Client: Which surface of the target does this nanobody cover?

Consultant: A mostly helical face of a bacterial rubrerythrin diiron-binding domain-containing protein, where hydrophobic side chains lie among charged ones. Every structure and outcome here reflects a computer prediction of the interface rather than a measurement.

Client: The target sequence is: MARGAPMDQKKAYGPHEAVTLGLELEIAGYNFYTRVAQAATDYRIRDLFQHLANSEKEHRRVIKEEIEPIFAPEWYREEDQEMMAQYLRKIEKQPVFPNPEKAEAIVRGADSAIKAIDIGILAEKQAVEYFLFLRDATRDGTGKQAFDRLRLEEVKHLKLLNDLKKDLLA

The starting binder is: QVQLAESGGGLVQPGGSLRLSCSASGGISSAANMGWYRQAPGKQRELVASIDTLIDPTTNYADSVKGRFTISRDNVEKRVYLEMNNLKPEDTAVYYCNAKILGFDYWGQGTQVTVSS

A model of the two together, with the target as the first chain:
């Protein structure tokens, strides 16, 4: 998670700001997954986390280059904007992805693979819920399809992480 | 605002059947998890059945209702249902519809189910 000004300052969360904050979360995910992949000695961990990192980068590109340029305020219902704002404030107070210093401690510590997988599972569950909400809150058909595509990719990632965890604990 | 409304409760004899329905408004169709909870007098609210569509659709049932109750979901009409068969006096409770959206719980007002001879 990027470390910026506290969200409890009266920052307005319109639909555009929600998308922009989501890009910061994708950057945090990319950085964490990349560091885990770089530190991994088990080929299965390295390959999965490199795949996750690449996917976060592609998701950021889709949002920034394909969704943001055609984004319009009327895409979202006003009532859904406040729910999104509350959610983003919750995530900022309790970020799923560790900052770079904590990430380094995790990858160098005991049980680093399982800890990284657990963080990934929580993050991917959060991403599935996030994109599901955006898909249903978005009235624009193109935006709806884009968010649903991103949601389905995160579902695949969640399955891969769960499967790998099961294999490692067997 | 997300609003949940239950219907279908009532008085029924042991062995009877009821179908509970929950309708949702305000974007509730995006909920990955919806379910039914119940609360008998003097007891804590407990899970009865849930349906989770976060990954693949899966259902979860309290042991006391397995084989007798069935949860289902109609995303087109934005409804969740609880089919209750072979009802027993211990099923007597207020039944609440629940939806989990972005980590927040939403509840209906509840519908009374009473099973007595």
């Amino acid at each position: 998670m990027a470390r910026g000004a506290p969200m409890d300052q009266k920052k307005a969360y319109g639909p555009h700001e929600a998308v922009t904050l989501g890009l910061e979360l994708e950057i945090a995910g990319y950085n964490f997954y990349t560091r885990v992949a770089q530190a991994a000695t088990d080929y299965r961990i390295r390959d999965l986390f490199q795949h996750l990192a690449n996917s976060e980068k592609e998701h950021r590109r889709v949002i920034k280059e394909e969704i943001e340029p055609i984004f319009a305020p009327e895409w979202y219902r006003e009532e859904d904007q406040e729910m999104m704002a509350q959610y983003l404030r919750k995530i900022e107070k309790q970020p799923v992805f560790p900052n770079p210093e904590k990430a380094e401690a995790i990858v160098r510590g005991a049980d680093s693979a399982i800890k990284a997988i657990d963080i990934g599972i929580l993050a991917e569950k959060q991403a599935v819920e996030y994109f599901l909400f955006l898909r249903d809150a978005t009235r624009d058909g193109t935006g709806k399809q884009a968010f649903d595509r991103l949601r389905l990719e995160e579902v695949k990632h969640l399955k891969l992480l769960n499967d790998l965890k099961k294999d490692l604990l067997a | 605002q997300v609003q949940l409304a239950e219907s279908g409760g009532g008085l029924v004899q042991p062995g009877g059947s009821l179908r509970l329905s929950c309708s949702a408004s305000g974007g509730i169709s995006s909920a990955a998890n919806m379910g039914w909870y119940r609360q008998a007098p003097g007891k804590q609210r407990e899970l009865v059945a849930s349906i989770d569509t976060l990954i693949d659709p899966t259902t979860n049932y309290a042991d006391s209702v397995k084989g007798r109750f069935t949860i289902s979901r109609d995303n087109v009409e934005k409804r969740v249902y609880l089919e209750m068969n072979n009802l027993k006096p211990e099923d007597t409770a207020v039944y609440y519809c629940n939806a989990k959206i972005l980590g927040f719980d939403y509840w209906g007002q509840g519908t009374q189910v009473t099973v007595s001879s």

Numbering runs sequentially along each chain. Where do the binder's loops sit?

Consultant: In CDR1, S30 rests on target L132 and D136. In CDR2, L54 meets target K125 and V128, while I55 meets V155, L158 and K159. CDR3 spreads I101, L102, F104 and Y106 over target M83, Q86, Y87, K90, E129 and F133. Each mutant is compared with the working design, the best so far, and replaces it only by improving on it.

Client: Is L102P likely to hurt the interaction?

Consultant: Yes, it is predicted to hurt. The leucine lies against target M83, Y87, E129 and F133, whereas the proline mutant cannot be placed reliably. Proline probably lacks the reach and may distort CDR3.

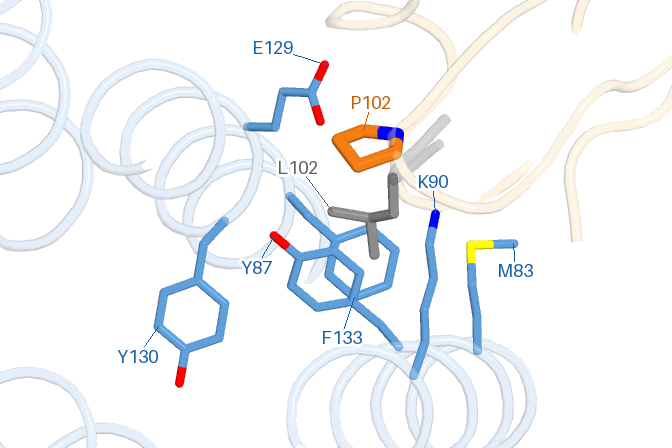
L102P laid onto the earlier pose near target M83, Y87, E129 and F133, with the old side chain gray, the new one orange and target residues blue. Dashes in these pictures mark polar contacts in a single prediction; a bond that most other predictions lack is treated as absent in the text.

Client: Do L102V and F104W together make a better or a worse binder?

Consultant: A predicted worse one, again with an uncertain pose. Valine shortens a central CDR3 side chain, while tryptophan enlarges the ring that lies on target Q86, Y87 and K90. Either could be responsible.

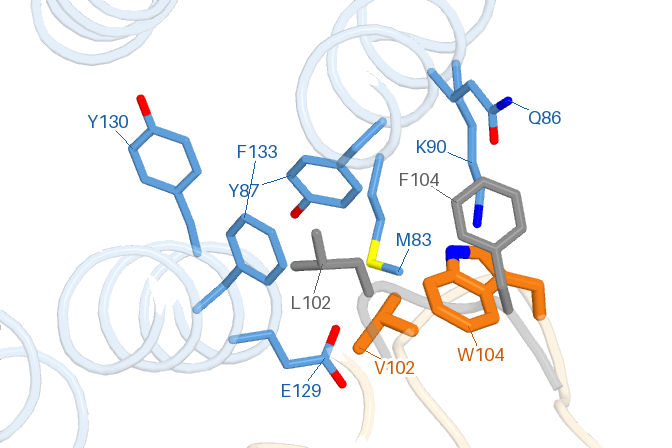
L102V and F104W laid onto the earlier pose near target M83, Q86, Y87, K90 and F133.

Client: Does pairing A32P with L102F damage the interface?

Consultant: No, predicted binding benefits greatly. In CDR1, alanine only grazes target L132, but proline sits against both L132 and E129. F102 trades target M83 for Y130, keeps Y87, E129 and F133, and hydrogen-bonds through its backbone to K90 and E129. Binder G27, I28 and I101 also gain contacts. A ring plausibly suits this aromatic cluster, though the pair leaves the credit undivided. Both changes enter the working design.

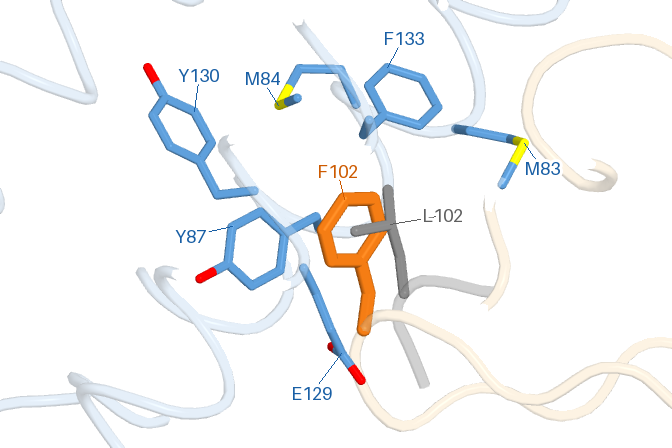
L102F beside target M83, M84, Y87, E129, Y130 and F133.

Client: Is K100N with F102K enhancing, neutral or detrimental?

Consultant: Strongly detrimental in the prediction, with no dependable pose. Binder K100 only brushes target E129, so the likelier cause is swapping the F102 ring for a charge among the target's aromatics, but the two changes are not separated.

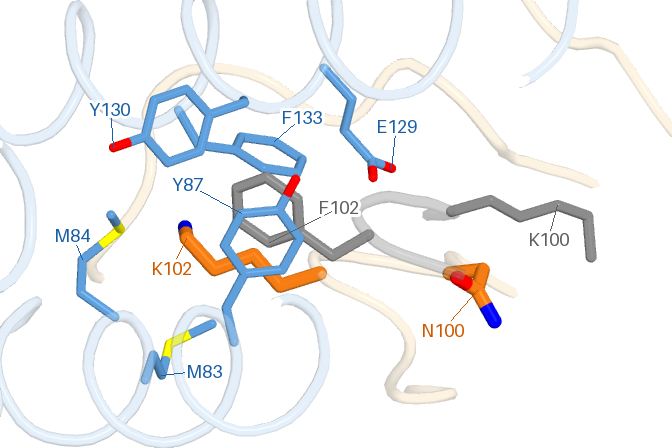
F102K and K100N with target Y87, E129, Y130 and F133.

Client: Would I101F hurt the interaction?

Consultant: No, it is expected to help. Isoleucine here reaches only target E129, while phenylalanine also covers M83 and F133. The broader ring seems to bridge two hydrophobic parts of the site. F101 joins the working design.

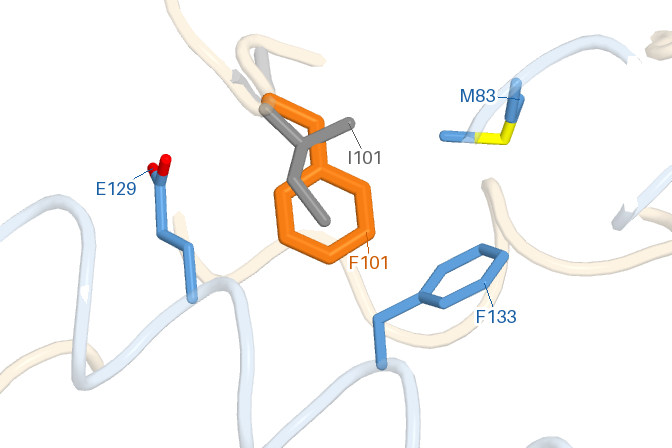
I101F beside target M83, E129 and F133.

Client: Is the binder better or worse with F101N?

Consultant: Much worse, as modelled. Asparagine keeps target M83 but loses E129 and F133, and contacts shift in CDR1 and CDR2 too. A small polar amide presumably cannot replace the ring's nonpolar surface.

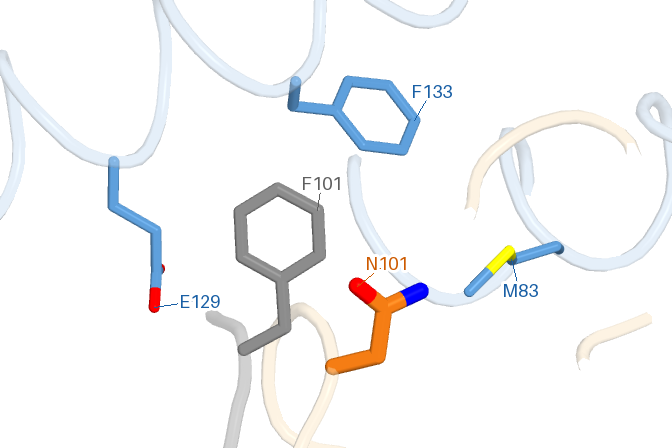
F101N beside target M83, E129 and F133.

Client: Does P57V damage the interface?

Consultant: No, predicted binding holds about level. Neither proline nor valine at this CDR2 position keeps a consistent contact with the target, so there is little to gain or lose. The working design retains P57.

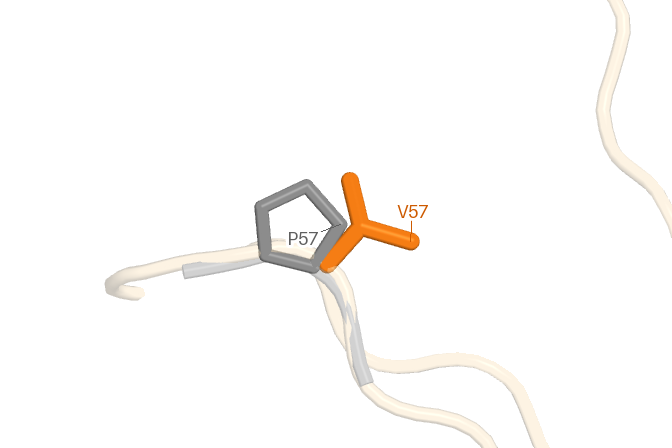
P57V, with no target residue close enough to draw.

Client: How would you classify L54V with F104Y?

Consultant: As detrimental to predicted affinity. Leucine rests on target K125, V128 and L158, but the shorter valine only skims V128, V155 and L158. Tyrosine keeps phenylalanine's contacts with target Q86 and K90, although binder F102 loses its hydrogen bond to K90. Lost reach in CDR2 is a plausible cause, without clearing the tyrosine.

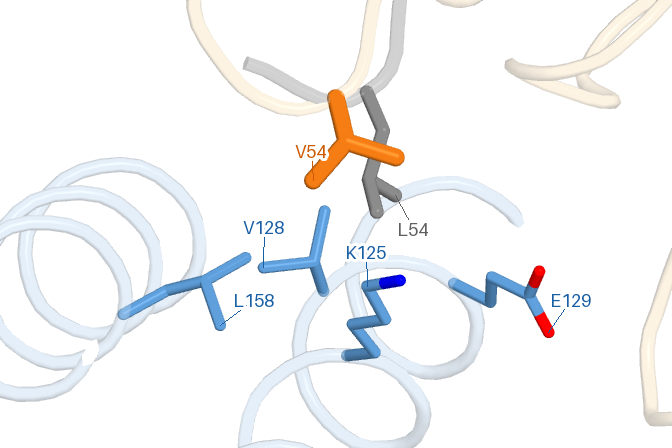
L54V beside target K125, V128, E129 and L158.

Client: Is G26Y likely to hurt?

Consultant: Yes, it is predicted to hurt badly. This CDR1 glycine lightly touches target R77, E79 and D80. Tyrosine lies against R77 and D80 and hydrogen-bonds to the target's D136 backbone, so the contacts don't explain the drop. Perhaps the loop needs glycine's small size or backbone freedom.

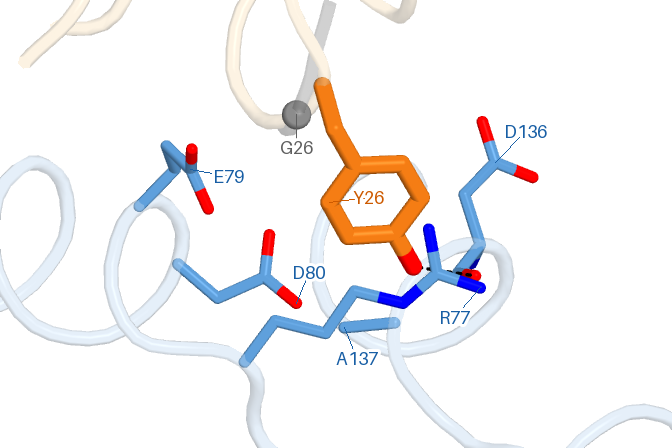
G26Y among target R77, E79, D80, D136 and A137.

Client: Does I28F give a better or a worse binder?

Consultant: A far worse one, by prediction. Both side chains rest on target M83 from CDR1, so the contacts offer no explanation. The rigid ring may be too bulky here.

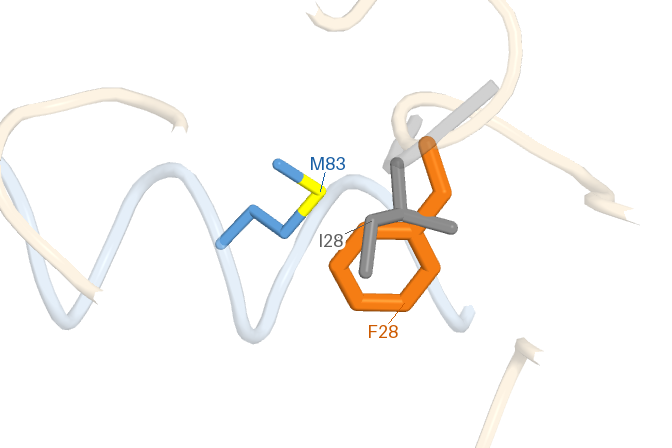
I28F beside target M83.

Client: Does binding suffer with K100V?

Consultant: No, it is expected to stay about the same. Lysine and valine both just graze target E129, suggesting that the positive charge contributes little despite the acid nearby. K100 stays.

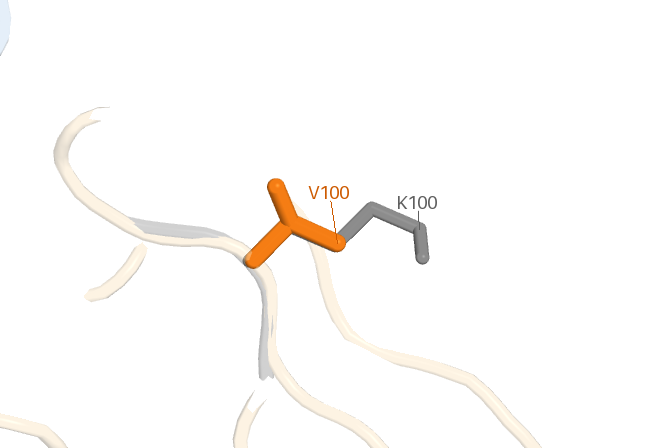
K100V, with no target residue near enough to be shown.

Client: Is P32G enhancing, neutral or detrimental?

Consultant: Severely detrimental to computed affinity. Proline lies against target E129 and L132, while glycine holds no lasting contact. Removing the ring probably costs both packing and stiffness in CDR1, which argues that the proline matters in its own right.

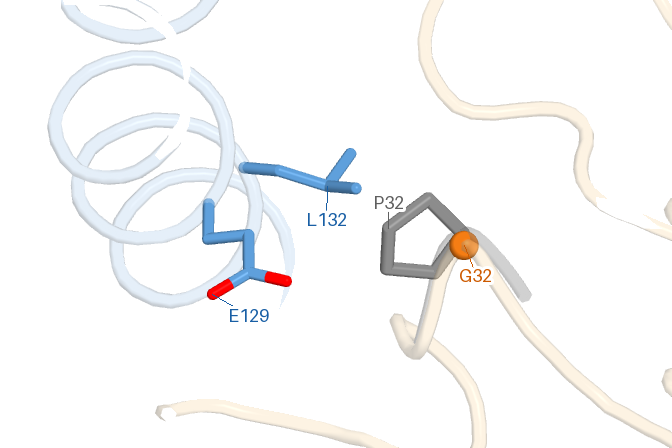
P32G beside target E129 and L132.

Client: Would F101I with F104L hurt the interaction?

Consultant: Yes, that is the prediction. Isoleucine gives up target M83 and F133, keeping only E129, while L104 still meets Q86 and K90. A salt bridge from binder D56 to target K159 also disappears. Undoing the earlier gain at 101 could be enough, so the leucine's own effect is unclear.

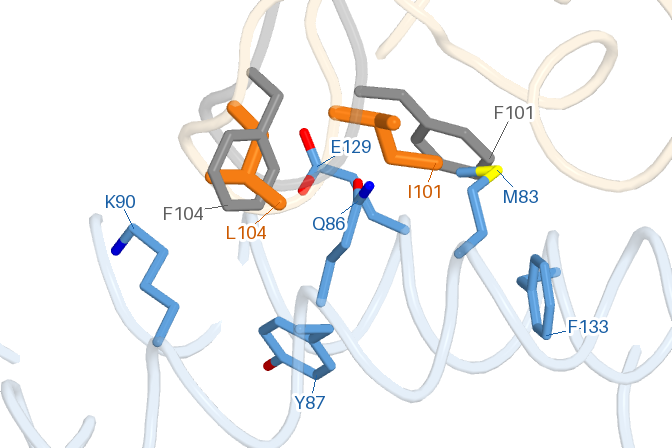
F101I and F104L with target M83, Q86, K90, E129 and F133.

Client: Is the binder better or worse with Y106N?

Consultant: Worse, as computed. This CDR3 tyrosine lies on target M83 and hydrogen-bonds to Q86, and asparagine sustains neither contact. It can form hydrogen bonds, but seems too short to do so here.

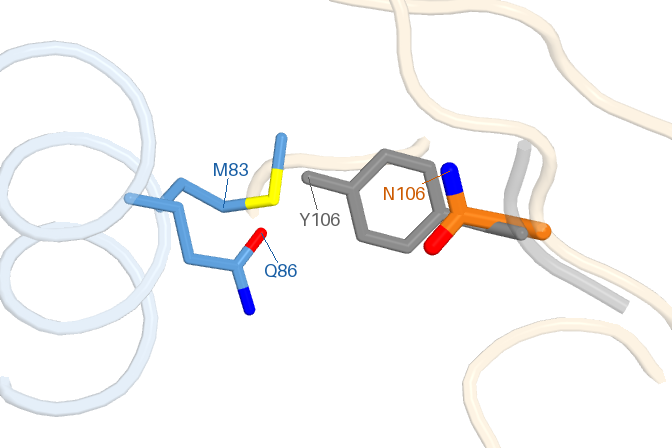
Y106N beside target M83 and Q86.

Client: Do I28N and I55H damage the interface?

Consultant: Yes, predicted binding suffers heavily. N28 hardly reaches target M83. H55 only brushes V155 and L158, where isoleucine sits against L158 and K159, and binder D56 loses its salt bridge. Both changes make a hydrophobic contact more polar, so neither can be blamed alone.

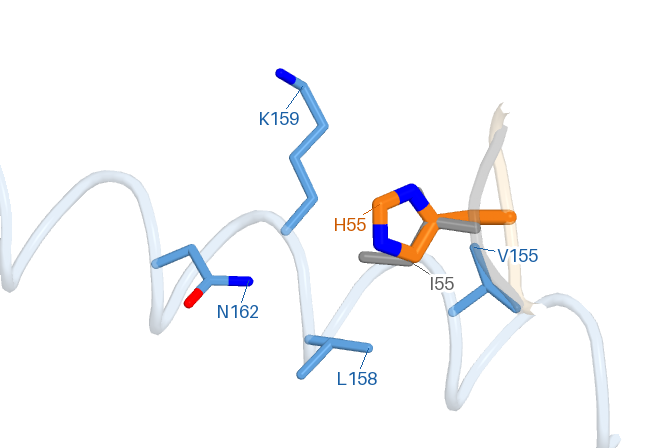
I55H beside target V155, L158, K159 and N162.

Client: How would you classify L54D?

Consultant: As highly detrimental in the prediction, leaving no trustworthy pose. Aspartate might seem a partner for target K125, but leucine also covers V128 and L158, a nonpolar patch that probably makes a poor home for a short, charged side chain.

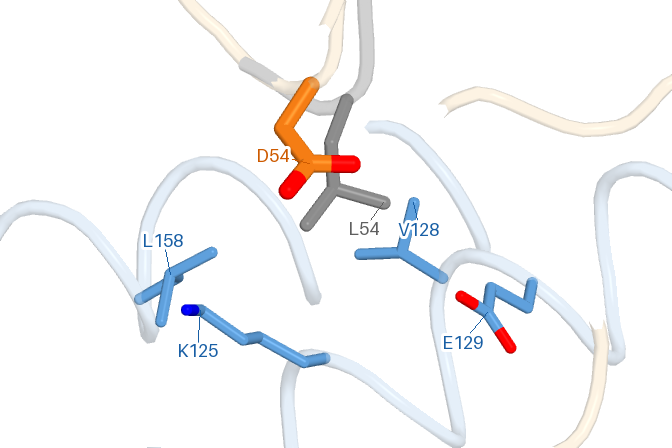
L54D beside target K125, V128, E129 and L158.

Client: Is I28L likely to hurt?

Consultant: No, it is predicted to help, although leucine touches target M83 less than isoleucine does. Binder S25 and the G26 backbone gain hydrogen bonds to target E79, and F102 picks up M84 while losing its bond to K90. S30's packing on target D136 also goes. Moving the side chain's branch away from the backbone may let CDR1 settle more favorably. L28 enters the working design.

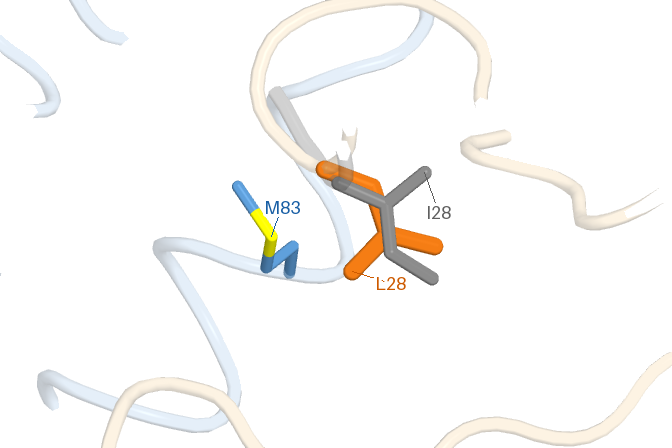
I28L beside target M83.

Client: Does P32I make a better or a worse binder?

Consultant: A much worse one, in the model. Isoleucine keeps target L132 but loses E129. The bond from binder S25 to target E79 and the F102 contact with M84 vanish, and binder K78 comes near the similarly charged target R135. Hydrophobicity alone seems unable to replace proline's compact, rigid shape.

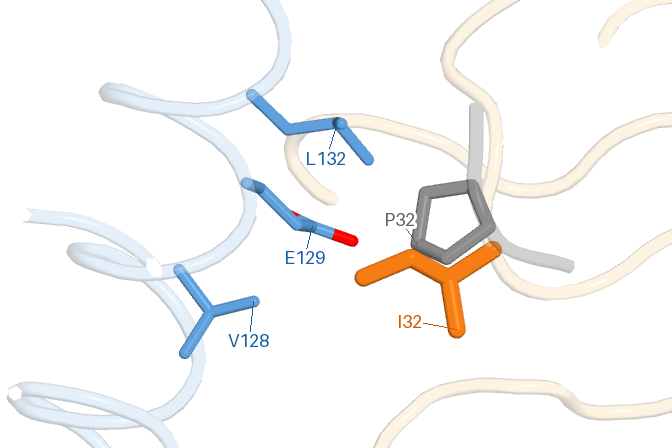
P32I beside target V128, E129 and L132.

Client: Which design comes out best overall?

Consultant: The one carrying I28L, A32P, I101F and L102F. It has a confidently modelled interface and is predicted to bind far better than the start.

Its sequence is: QVQLAESGGGLVQPGGSLRLSCSASGGLSSAPNMGWYRQAPGKQRELVASIDTLIDPTTNYADSVKGRFTISRDNVEKRVYLEMNNLKPEDTAVYYCNAKFFGFDYWGQGTQVTVSS

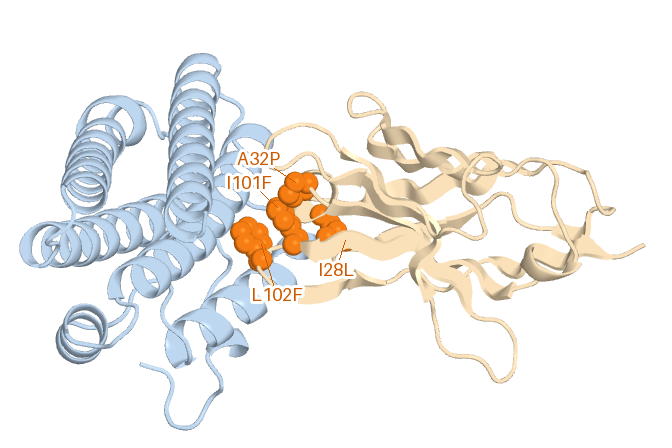
The final complex, with the target pale blue, the binder pale orange and the side chains that differ from the start as orange spheres.

Client: What does this target want from a binder?

Consultant: The predictions favor an aromatic CDR3. Binder F101 covers target M83, E129 and F133, while F102 sits among M84, Y87, Y130 and F133 and bonds through its backbone to E129. Y106 adds packing on target M83 and a hydrogen bond to Q86. F104 lies on target Q86 and K90, though its replacements appear only in pairs, leaving its requirements open.

In CDR1 they favor shape: proline at 32 against target E129 and L132, leucine at 28, and glycine at 26, in a stretch whose backbone hydrogen-bonds to target E79 and D80. In CDR2 they favor branched hydrophobic side chains, L54 and probably I55, around target V128 and L158. Binder positions 57 and 100 accept valine with little effect.

They disfavor aromatic bulk at binder positions 26 and 28, glycine or isoleucine at 32, aspartate at 54, asparagine at 101 or 106, and proline at 102, where a short or charged side chain is also suspect.